# Reading a minibinder's interface with a Smr/MutS family protein

The starting design was an 89-residue minibinder modelled against a Smr/MutS family protein from Ruminococcus, whose sequence here may cover just one domain.

Target: MSSGIIEIDLKGMRTEEAKEAIDQQLSRMSGSDYRLRVFHGLDKGINIRDMIYDEYTYGQHPRIIRVEHGWNGGITELVLKDY

Starting design: MLKFKVKVNKKKKRVAIDVYDENGKKLKIDIYLSYRKKDDKFEVSVNAIFLEPDKYGEYRRLEIENATEEEIYEKMIEIGKEVAKELFQ

Computed backbone of the complex, before any changes:
Amino acid sequence: MSSGIIEIDLKGMRTEEAKEAIDQQLSRMSGSDYRLRVFHGLDKGINIRDMIYDEYTYGQHPRIIRVEHGWNGGITELVLKDY
Amino acid sequence: MLKFKVKVNKKKKRVAIDVYDENGKKLKIDIYLSYRKKDDKFEVSVNAIFLEPDKYGEYRRLEIENATEEEIYEKMIEIGKEVAKELFQ
Repeated sequence: MSSGIIEIDLKGMRTEEAKEAIDQQLSRMSGSDYRLRVFHGLDKGINIRDMIYDEYTYGQHPRIIRVEHGWNGGITELVLKDY
Repeated sequence: MLKFKVKVNKKKKRVAIDVYDENGKKLKIDIYLSYRKKDDKFEVSVNAIFLEPDKYGEYRRLEIENATEEEIYEKMIEIGKEVAKELFQ
């Protein structure tokens, strides 16, 4: 419970594997966790980014209220809660 | 003058915009817009994502009233183009 932000590194994964990893991580996150930070990278990771914007935006996943870019284009944030 | 390629996916409720300079060179930015209906309003999220690792992007959240679901796509496209113009003027 210390930060409420969970980070996962998916660089180098195929898009299907990355989606499974995200779904599994979401299933393990508690009600106090408010953000899943995904490191996917800019090269091959663009495919993972595009999948996230296609599969986790507005109403497509019950735990996600929105998707935001991270501090650079190789990072994408899945927001579970606003405060 | 910037040029745009707009990709709409109504099933995913999102718009993606590629940005080009006047010579047809793709600029190192990708723009994603999506929306949800909240009460009687549309909430639009804008993510302008730089493809250079040392650049922080732009995120905006906007409320739009008095629009139909069809009209919201046109508004998202307009918003995305305006954001691109602000970042590259």

All structures were predicted, and every effect on binding was calculated rather than measured in an experiment.

The binder lay across a helix, a strand and neighbouring loops of the target. Along the helix, binder K12, R14 and D30 formed salt bridges with target E55, D54 and R49, respectively, while binder Y32 and I49 rested against target Y53. Binder N47, E58 and Y59 hydrogen-bonded along the target's strand, and binder P53 and Y56 met its loops.

Each trial made one change to the template, meaning the best design so far, and was compared with it. Changes always refer to binder residues.

## Trial 1: G57H

G57H, in a binder loop, ranked far worse. The glycine had only grazed target H69, and with histidine the complex could not be modelled reliably. Glycine fits tight spaces and allows unusual backbone angles, and either property may have mattered here.

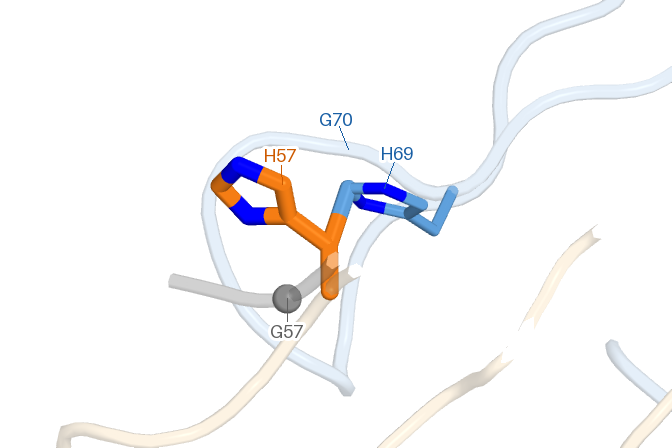
G57H near target H69 and G70, with the old side chain in gray, the new one in orange and target residues in blue. In every panel, a dashed line is a polar contact in that particular model; a bond that most other predictions lack is treated as absent in the text.

## Trial 2: L51E

The predicted effect of L51E, in the same loop, was negative. Leucine had brushed target L42, I46 and R49, whereas the variant had no dependable placement. A carboxylate might pair with the arginine, but probably suited the hydrophobic neighbours poorly.

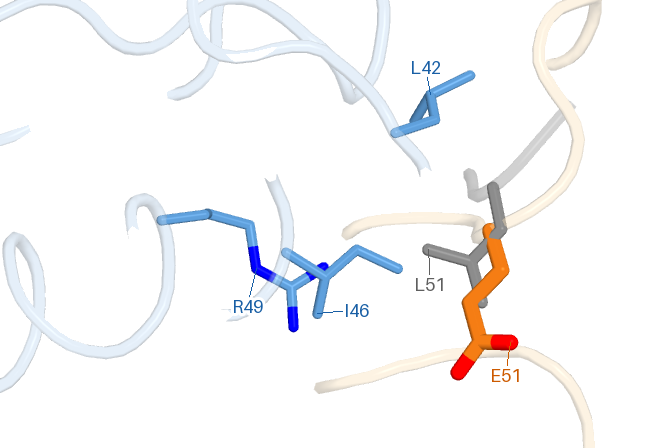
L51E beside target L42, I46 and R49.

## Trial 3: R36S

R36S, on binder strand 3, left the ranking about where it was. Serine packed against target Y58 as arginine had. Elsewhere, binder Y35 settled against that tyrosine and binder R61 gained a salt bridge with target D82. The long, charged side chain seemed dispensable in this design, but the template kept it.

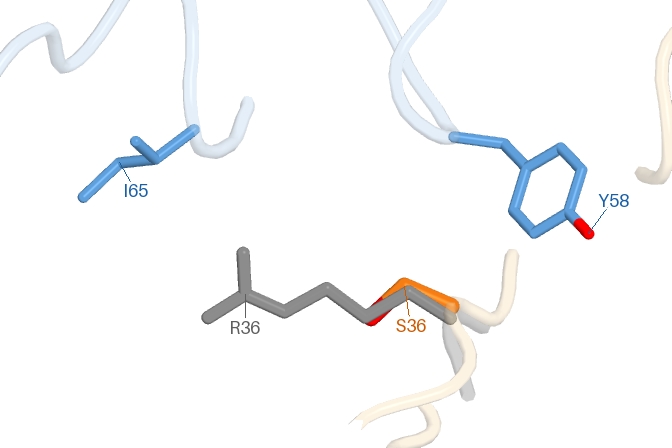
R36S with target Y58 and I65.

## Trial 4: P53V

With P53V, in the binder loop after strand 4, the design ranked worse. Proline had leaned on target L42 and made a backbone hydrogen bond to target N72. The valine variant's position was uncertain. Both residues are hydrophobic, so proline's restraint on the loop may have been what was missed.

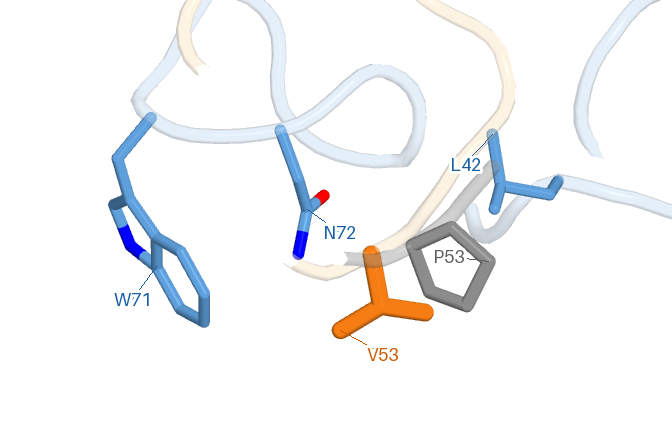
P53V near target L42, W71 and N72.

## Trial 5: N47M

N47M, on binder strand 4, had a strongly negative predicted effect. Asparagine had nestled against target Y53, E68 and H69 while hydrogen-bonding to the backbone of target V67 and H69. Methionine has no amide to make those bonds, which may explain why no reliable complex emerged.

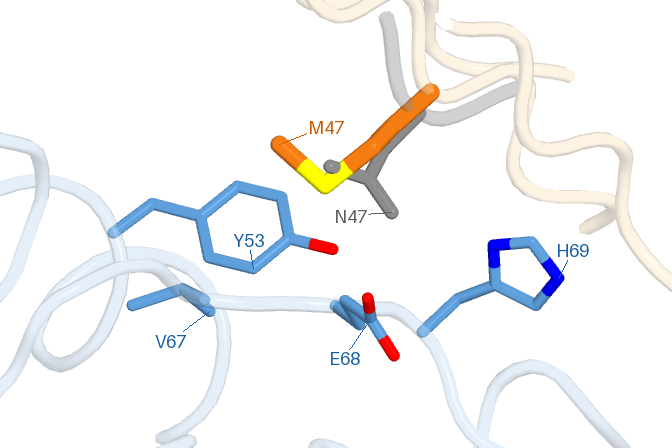
N47M among target Y53, V67, E68 and H69.

## Trial 6: R61Y

R61Y, on binder strand 5, ranked much worse. Arginine had sat close to target R66, so removing its positive charge might have relieved repulsion. Instead, the binder could no longer be placed with confidence, a result the original contact did not explain.

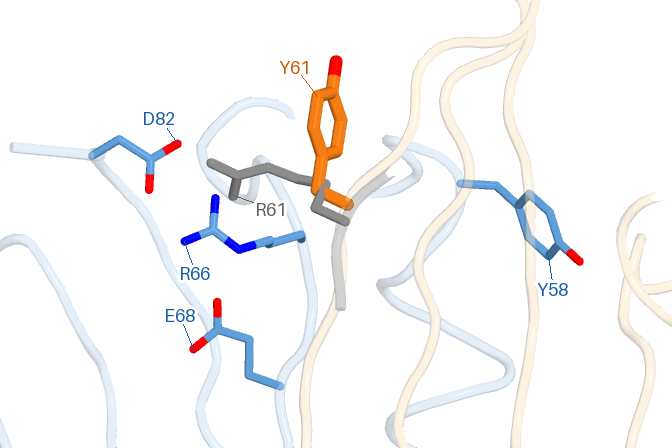
R61Y with target Y58, R66, E68 and D82.

## Trial 7: S45N

S45N, on binder strand 4, ranked better. Serine had scarcely reached target R66, whereas the longer asparagine packed against it. Binder Y59 also gained a hydrogen bond to target E68, and binder R36 formed a salt bridge with target D82, though it came near the like charge of target R66. A closer fit in this region probably helped. The variant became the template.

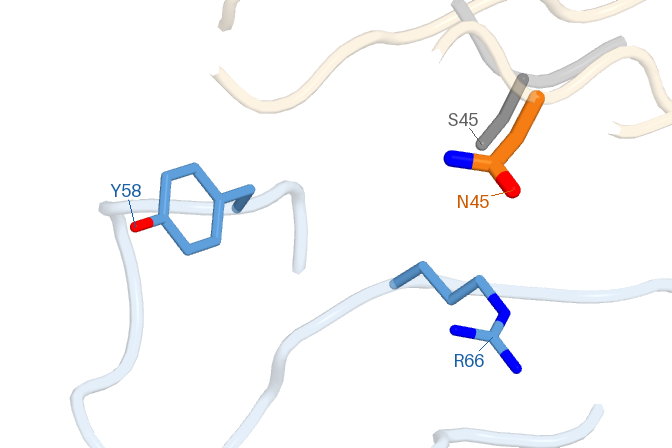
S45N beside target Y58 and R66.

## Trial 8: F50N

For F50N, also on strand 4, the predicted effect was positive. Both side chains made only glancing contact with target L42 and G73. Further away, binder R61 packed against target R66 and gave up a salt bridge with target D82. The local contacts did not explain the gain, which may have been indirect. F50N joined S45N in the template.

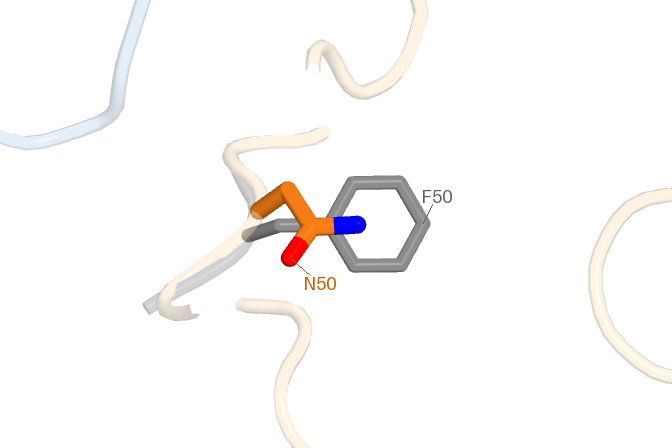
F50N, with no target residue close enough to be drawn.

## Trial 9: N45G

N45G, on binder strand 4, ranked far worse. It removed the side chain that had packed against target R66, and the modelled complex became unreliable. Asparagine had now outranked both serine and glycine, suggesting that reach mattered here. Glycine may also have loosened the strand.

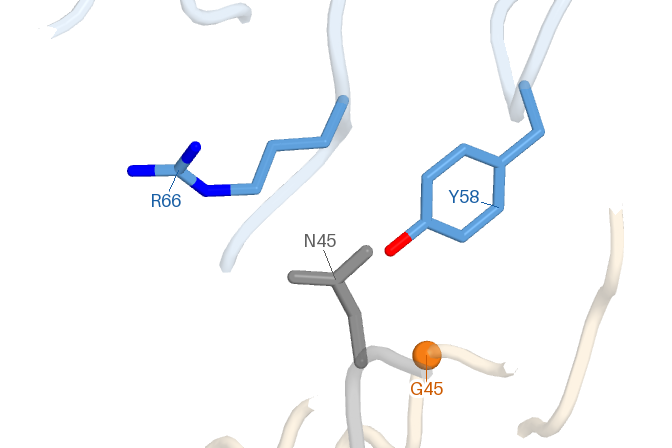
N45G near target Y58 and R66.

## Trial 10: Y59S

The predicted effect of Y59S, on binder strand 5, was strongly negative. Tyrosine had hydrogen-bonded to target R66 and E68 and lain against the latter. The variant found no convincing arrangement. Serine retains a hydroxyl, but was probably too short to deliver it to the same partners.

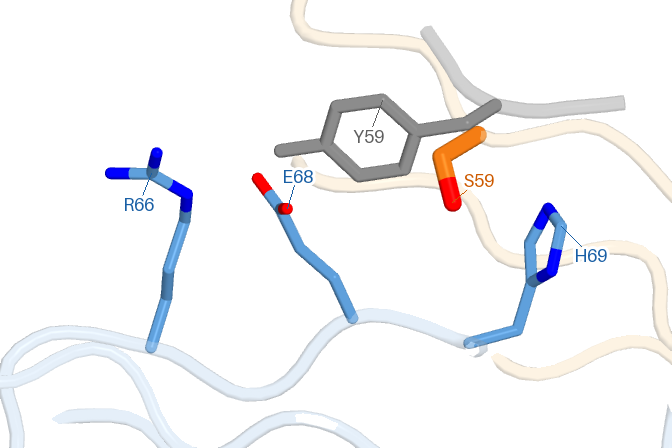
Y59S with target R66, E68 and H69.

## Trial 11: E52Q

E52Q, in the binder loop after strand 4, made no appreciable difference to the ranking. Glutamate had just skimmed target L42, and glutamine made no consistent contact. The charge apparently contributed little at this peripheral position, and the template kept glutamate.

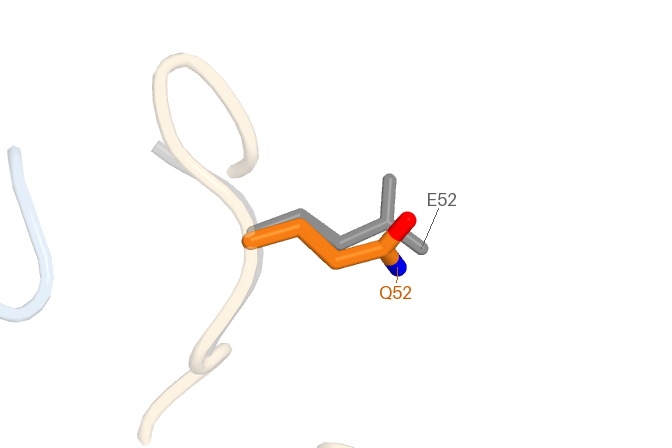
E52Q, with no target residue near enough to be shown.

## Trial 12: Y32R

Y32R, on binder strand 3, ranked much worse. Tyrosine had packed against target D50 and Y53 and hydrogen-bonded to the aspartate. Arginine kept the contact with target Y53 and formed a salt bridge with target D50, but brought positive charge close to target R49.

Elsewhere, binder N45 gained packing and a hydrogen bond with target Y58, and binder N50 bonded backbone to backbone with target G73. Binder K12, R36 and Y59 lost contacts with target T57, I65 and E68, respectively. Repulsion, loss of the ring or this wider shift may have outweighed the new bonds.

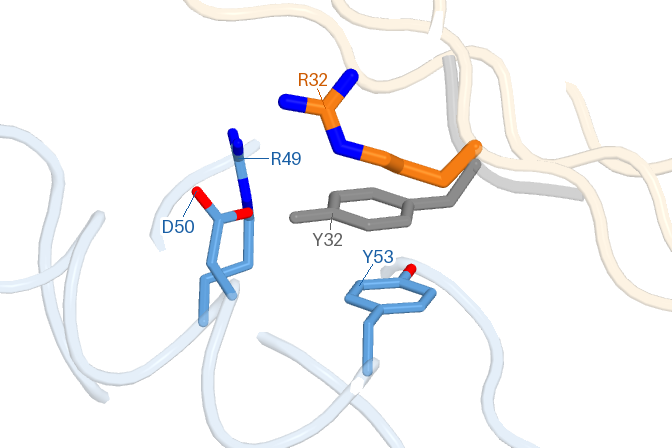
Y32R beside target R49, D50 and Y53.

## Trial 13: K12Y

K12Y, in a binder loop, had a negative predicted effect. Lysine had packed against target D54, formed a salt bridge with target E55 and made a backbone hydrogen bond to target T57. Tyrosine preserved only the packing. This acidic end of the target's helix seemed to prefer a positive, flexible partner.

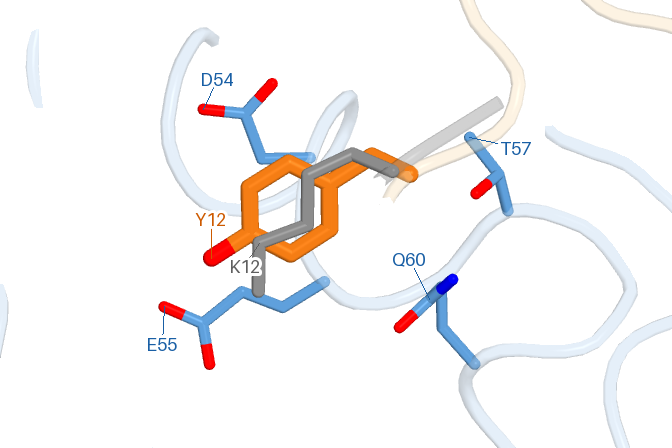
K12Y with target D54, E55, T57 and Q60.

## Trial 14: Y35E

After Y35E, on binder strand 3, the design ranked far worse. Tyrosine had made only faint contact with target Y58, yet the variant could not be positioned reliably. So little contact did not account for the drop. The ring may have supported the binder's own fold, or the new charge may have been unwelcome.

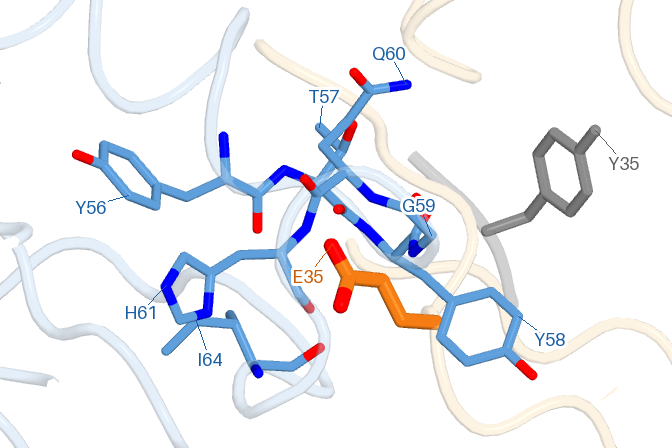
Y35E laid onto the earlier design's pose, near target residues including Y56, T57, Y58 and Q60.

## Trial 15: N47S

N47S, on binder strand 4, also ranked far worse. No trustworthy model replaced asparagine's packing and its hydrogen bonds to the backbone of target V67 and H69. A small polar residue had now fared badly here, as had the longer, hydrophobic methionine. The site probably needed an amide, able to both donate and accept hydrogen bonds, at asparagine's length.

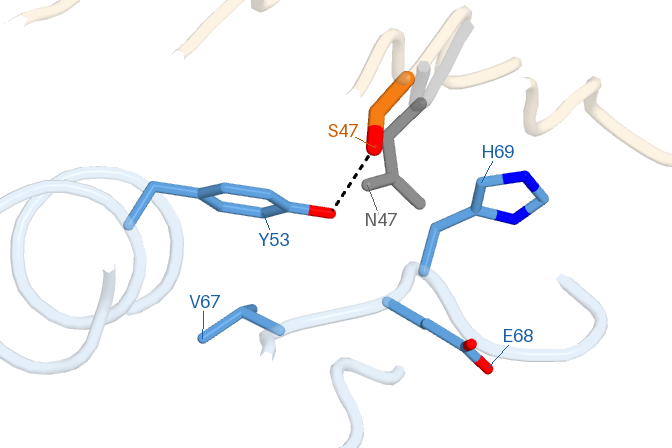
N47S among target Y53, V67, E68 and H69.

## Trial 16: Y32F

The predicted effect of Y32F, on binder strand 3, was essentially neutral. Phenylalanine lost tyrosine's contacts with target D50, including the hydrogen bond, but packed against target R49 and Y53. Taken with Y32R, this suggested that an uncharged aromatic ring mattered more than bonding to the aspartate. Tyrosine stayed in the template.

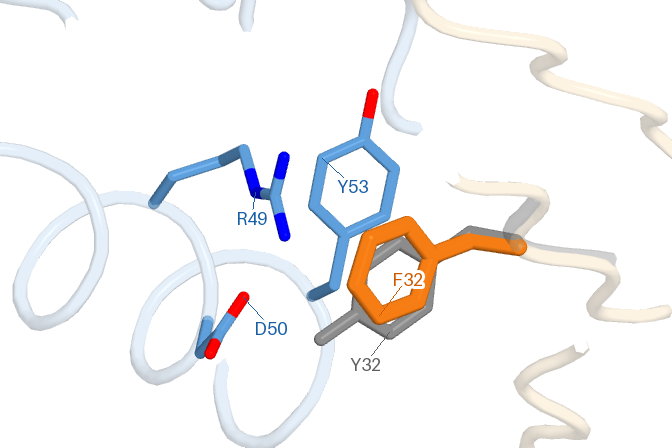
Y32F beside target R49, D50 and Y53.

## Trial 17: Y59E

Y59E, on binder strand 5, ranked much worse and gave no dependable complex. Glutamate could in principle pair with target R66, but would also face the negative charge of target E68. Like serine, it lacked the ring and distant hydroxyl that had apparently let tyrosine engage both.

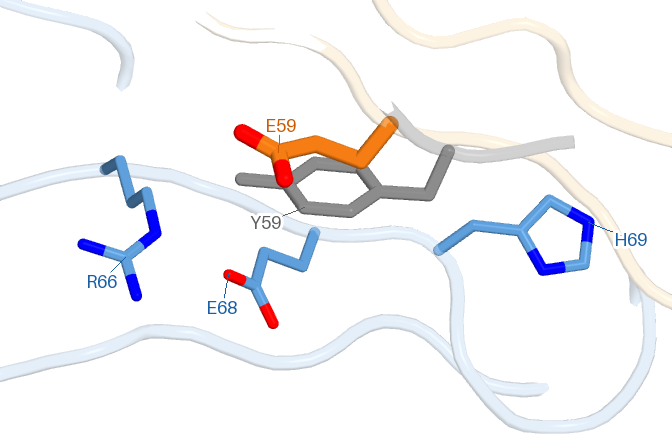
Y59E with target R66, E68 and H69.

## Trial 18: R61K

R61K, on binder strand 5, had a strongly negative predicted effect. Lysine remained near the like charge of target R66 but lost arginine's packing against it. Binder R36 also lost contact with target I65, and binder Y59 lost its hydrogen bond to target E68. Arginines can stack their flat guanidinium groups despite their charge. Since neither lysine nor tyrosine had substituted well, that group may have been important.

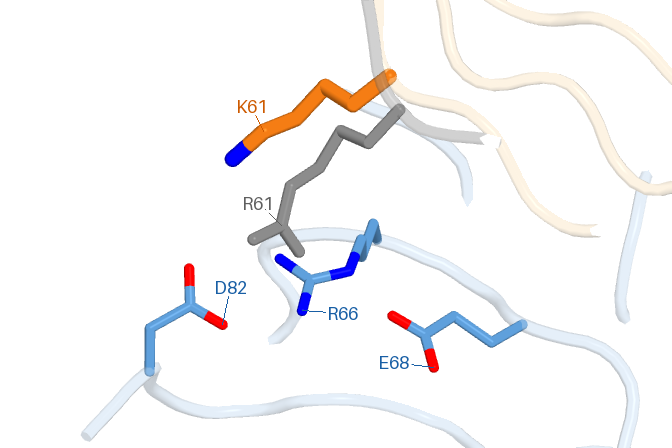
R61K near target R66, E68 and D82.

## Trial 19: Y56F

With Y56F, in the binder loop before strand 5, the design ranked worse. Tyrosine had rested against target H69 and W71, while phenylalanine only brushed the tryptophan. Binder R36 and R61 also lost their packing against target I65 and R66, respectively. The hydroxyl may have helped seat the ring, although no hydrogen bond from it to the target was seen.

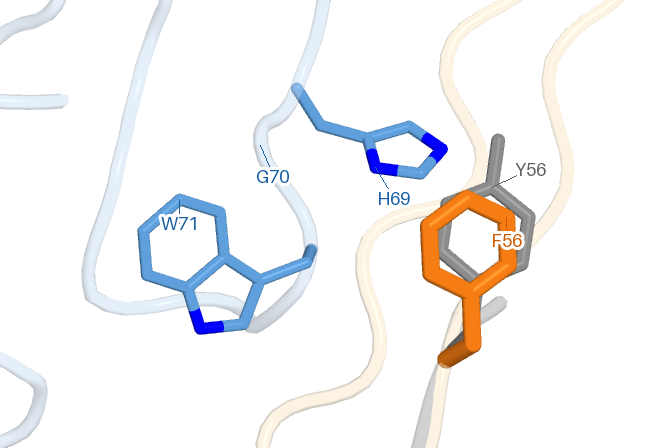
Y56F with target H69, G70 and W71.

## The final design

The best design overall was the template from trial 8, carrying S45N and F50N. It ranked far better than the starting design, and its interface was predicted with confidence.

Final design: MLKFKVKVNKKKKRVAIDVYDENGKKLKIDIYLSYRKKDDKFEVNVNAINLEPDKYGEYRRLEIENATEEEIYEKMIEIGKEVAKELFQ

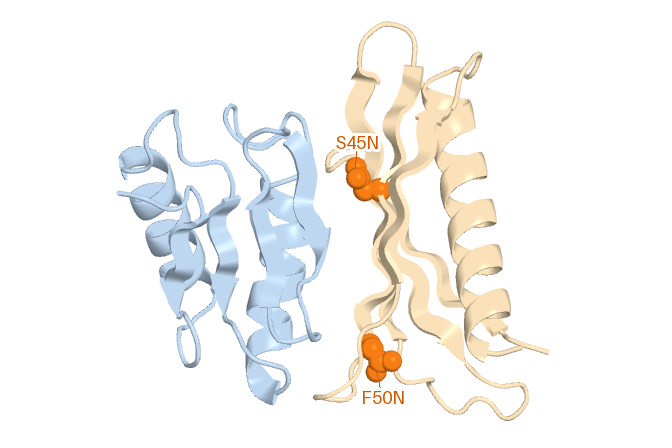
The whole final complex, with the target in pale blue, the binder in pale orange and the side chains that differ from the start as orange spheres.

## What this target wants from a binder

Along the target's strand, the predictions favored precisely shaped polar side chains. These were binder N47 against the backbone of target V67 and H69, binder Y59 spanning target R66 and E68, and binder N45 and R61 packed against target R66.

Along the helix, they favored an aromatic ring, tyrosine or phenylalanine, at binder position 32 against target Y53, and lysine at binder position 12 beside target E55. Binder R14, D30 and I49 also engaged this helix, but were never varied.

In the binder's loops, the preferred residues were tyrosine at 56 against target H69 and W71, hydrophobic leucine at 51, proline at 53 and glycine at 57. Binder positions 36 and 52 tolerated the changes tried, and asparagine outranked phenylalanine at 50 without a clear reason in the contacts.

The predictions argued against positive charge at binder position 32, glutamate at 35, 51 or 59, and shorter side chains at 45, 47 or 59. They also cautioned against assuming that a light contact is expendable, or that lysine can stand in for arginine at binder position 61.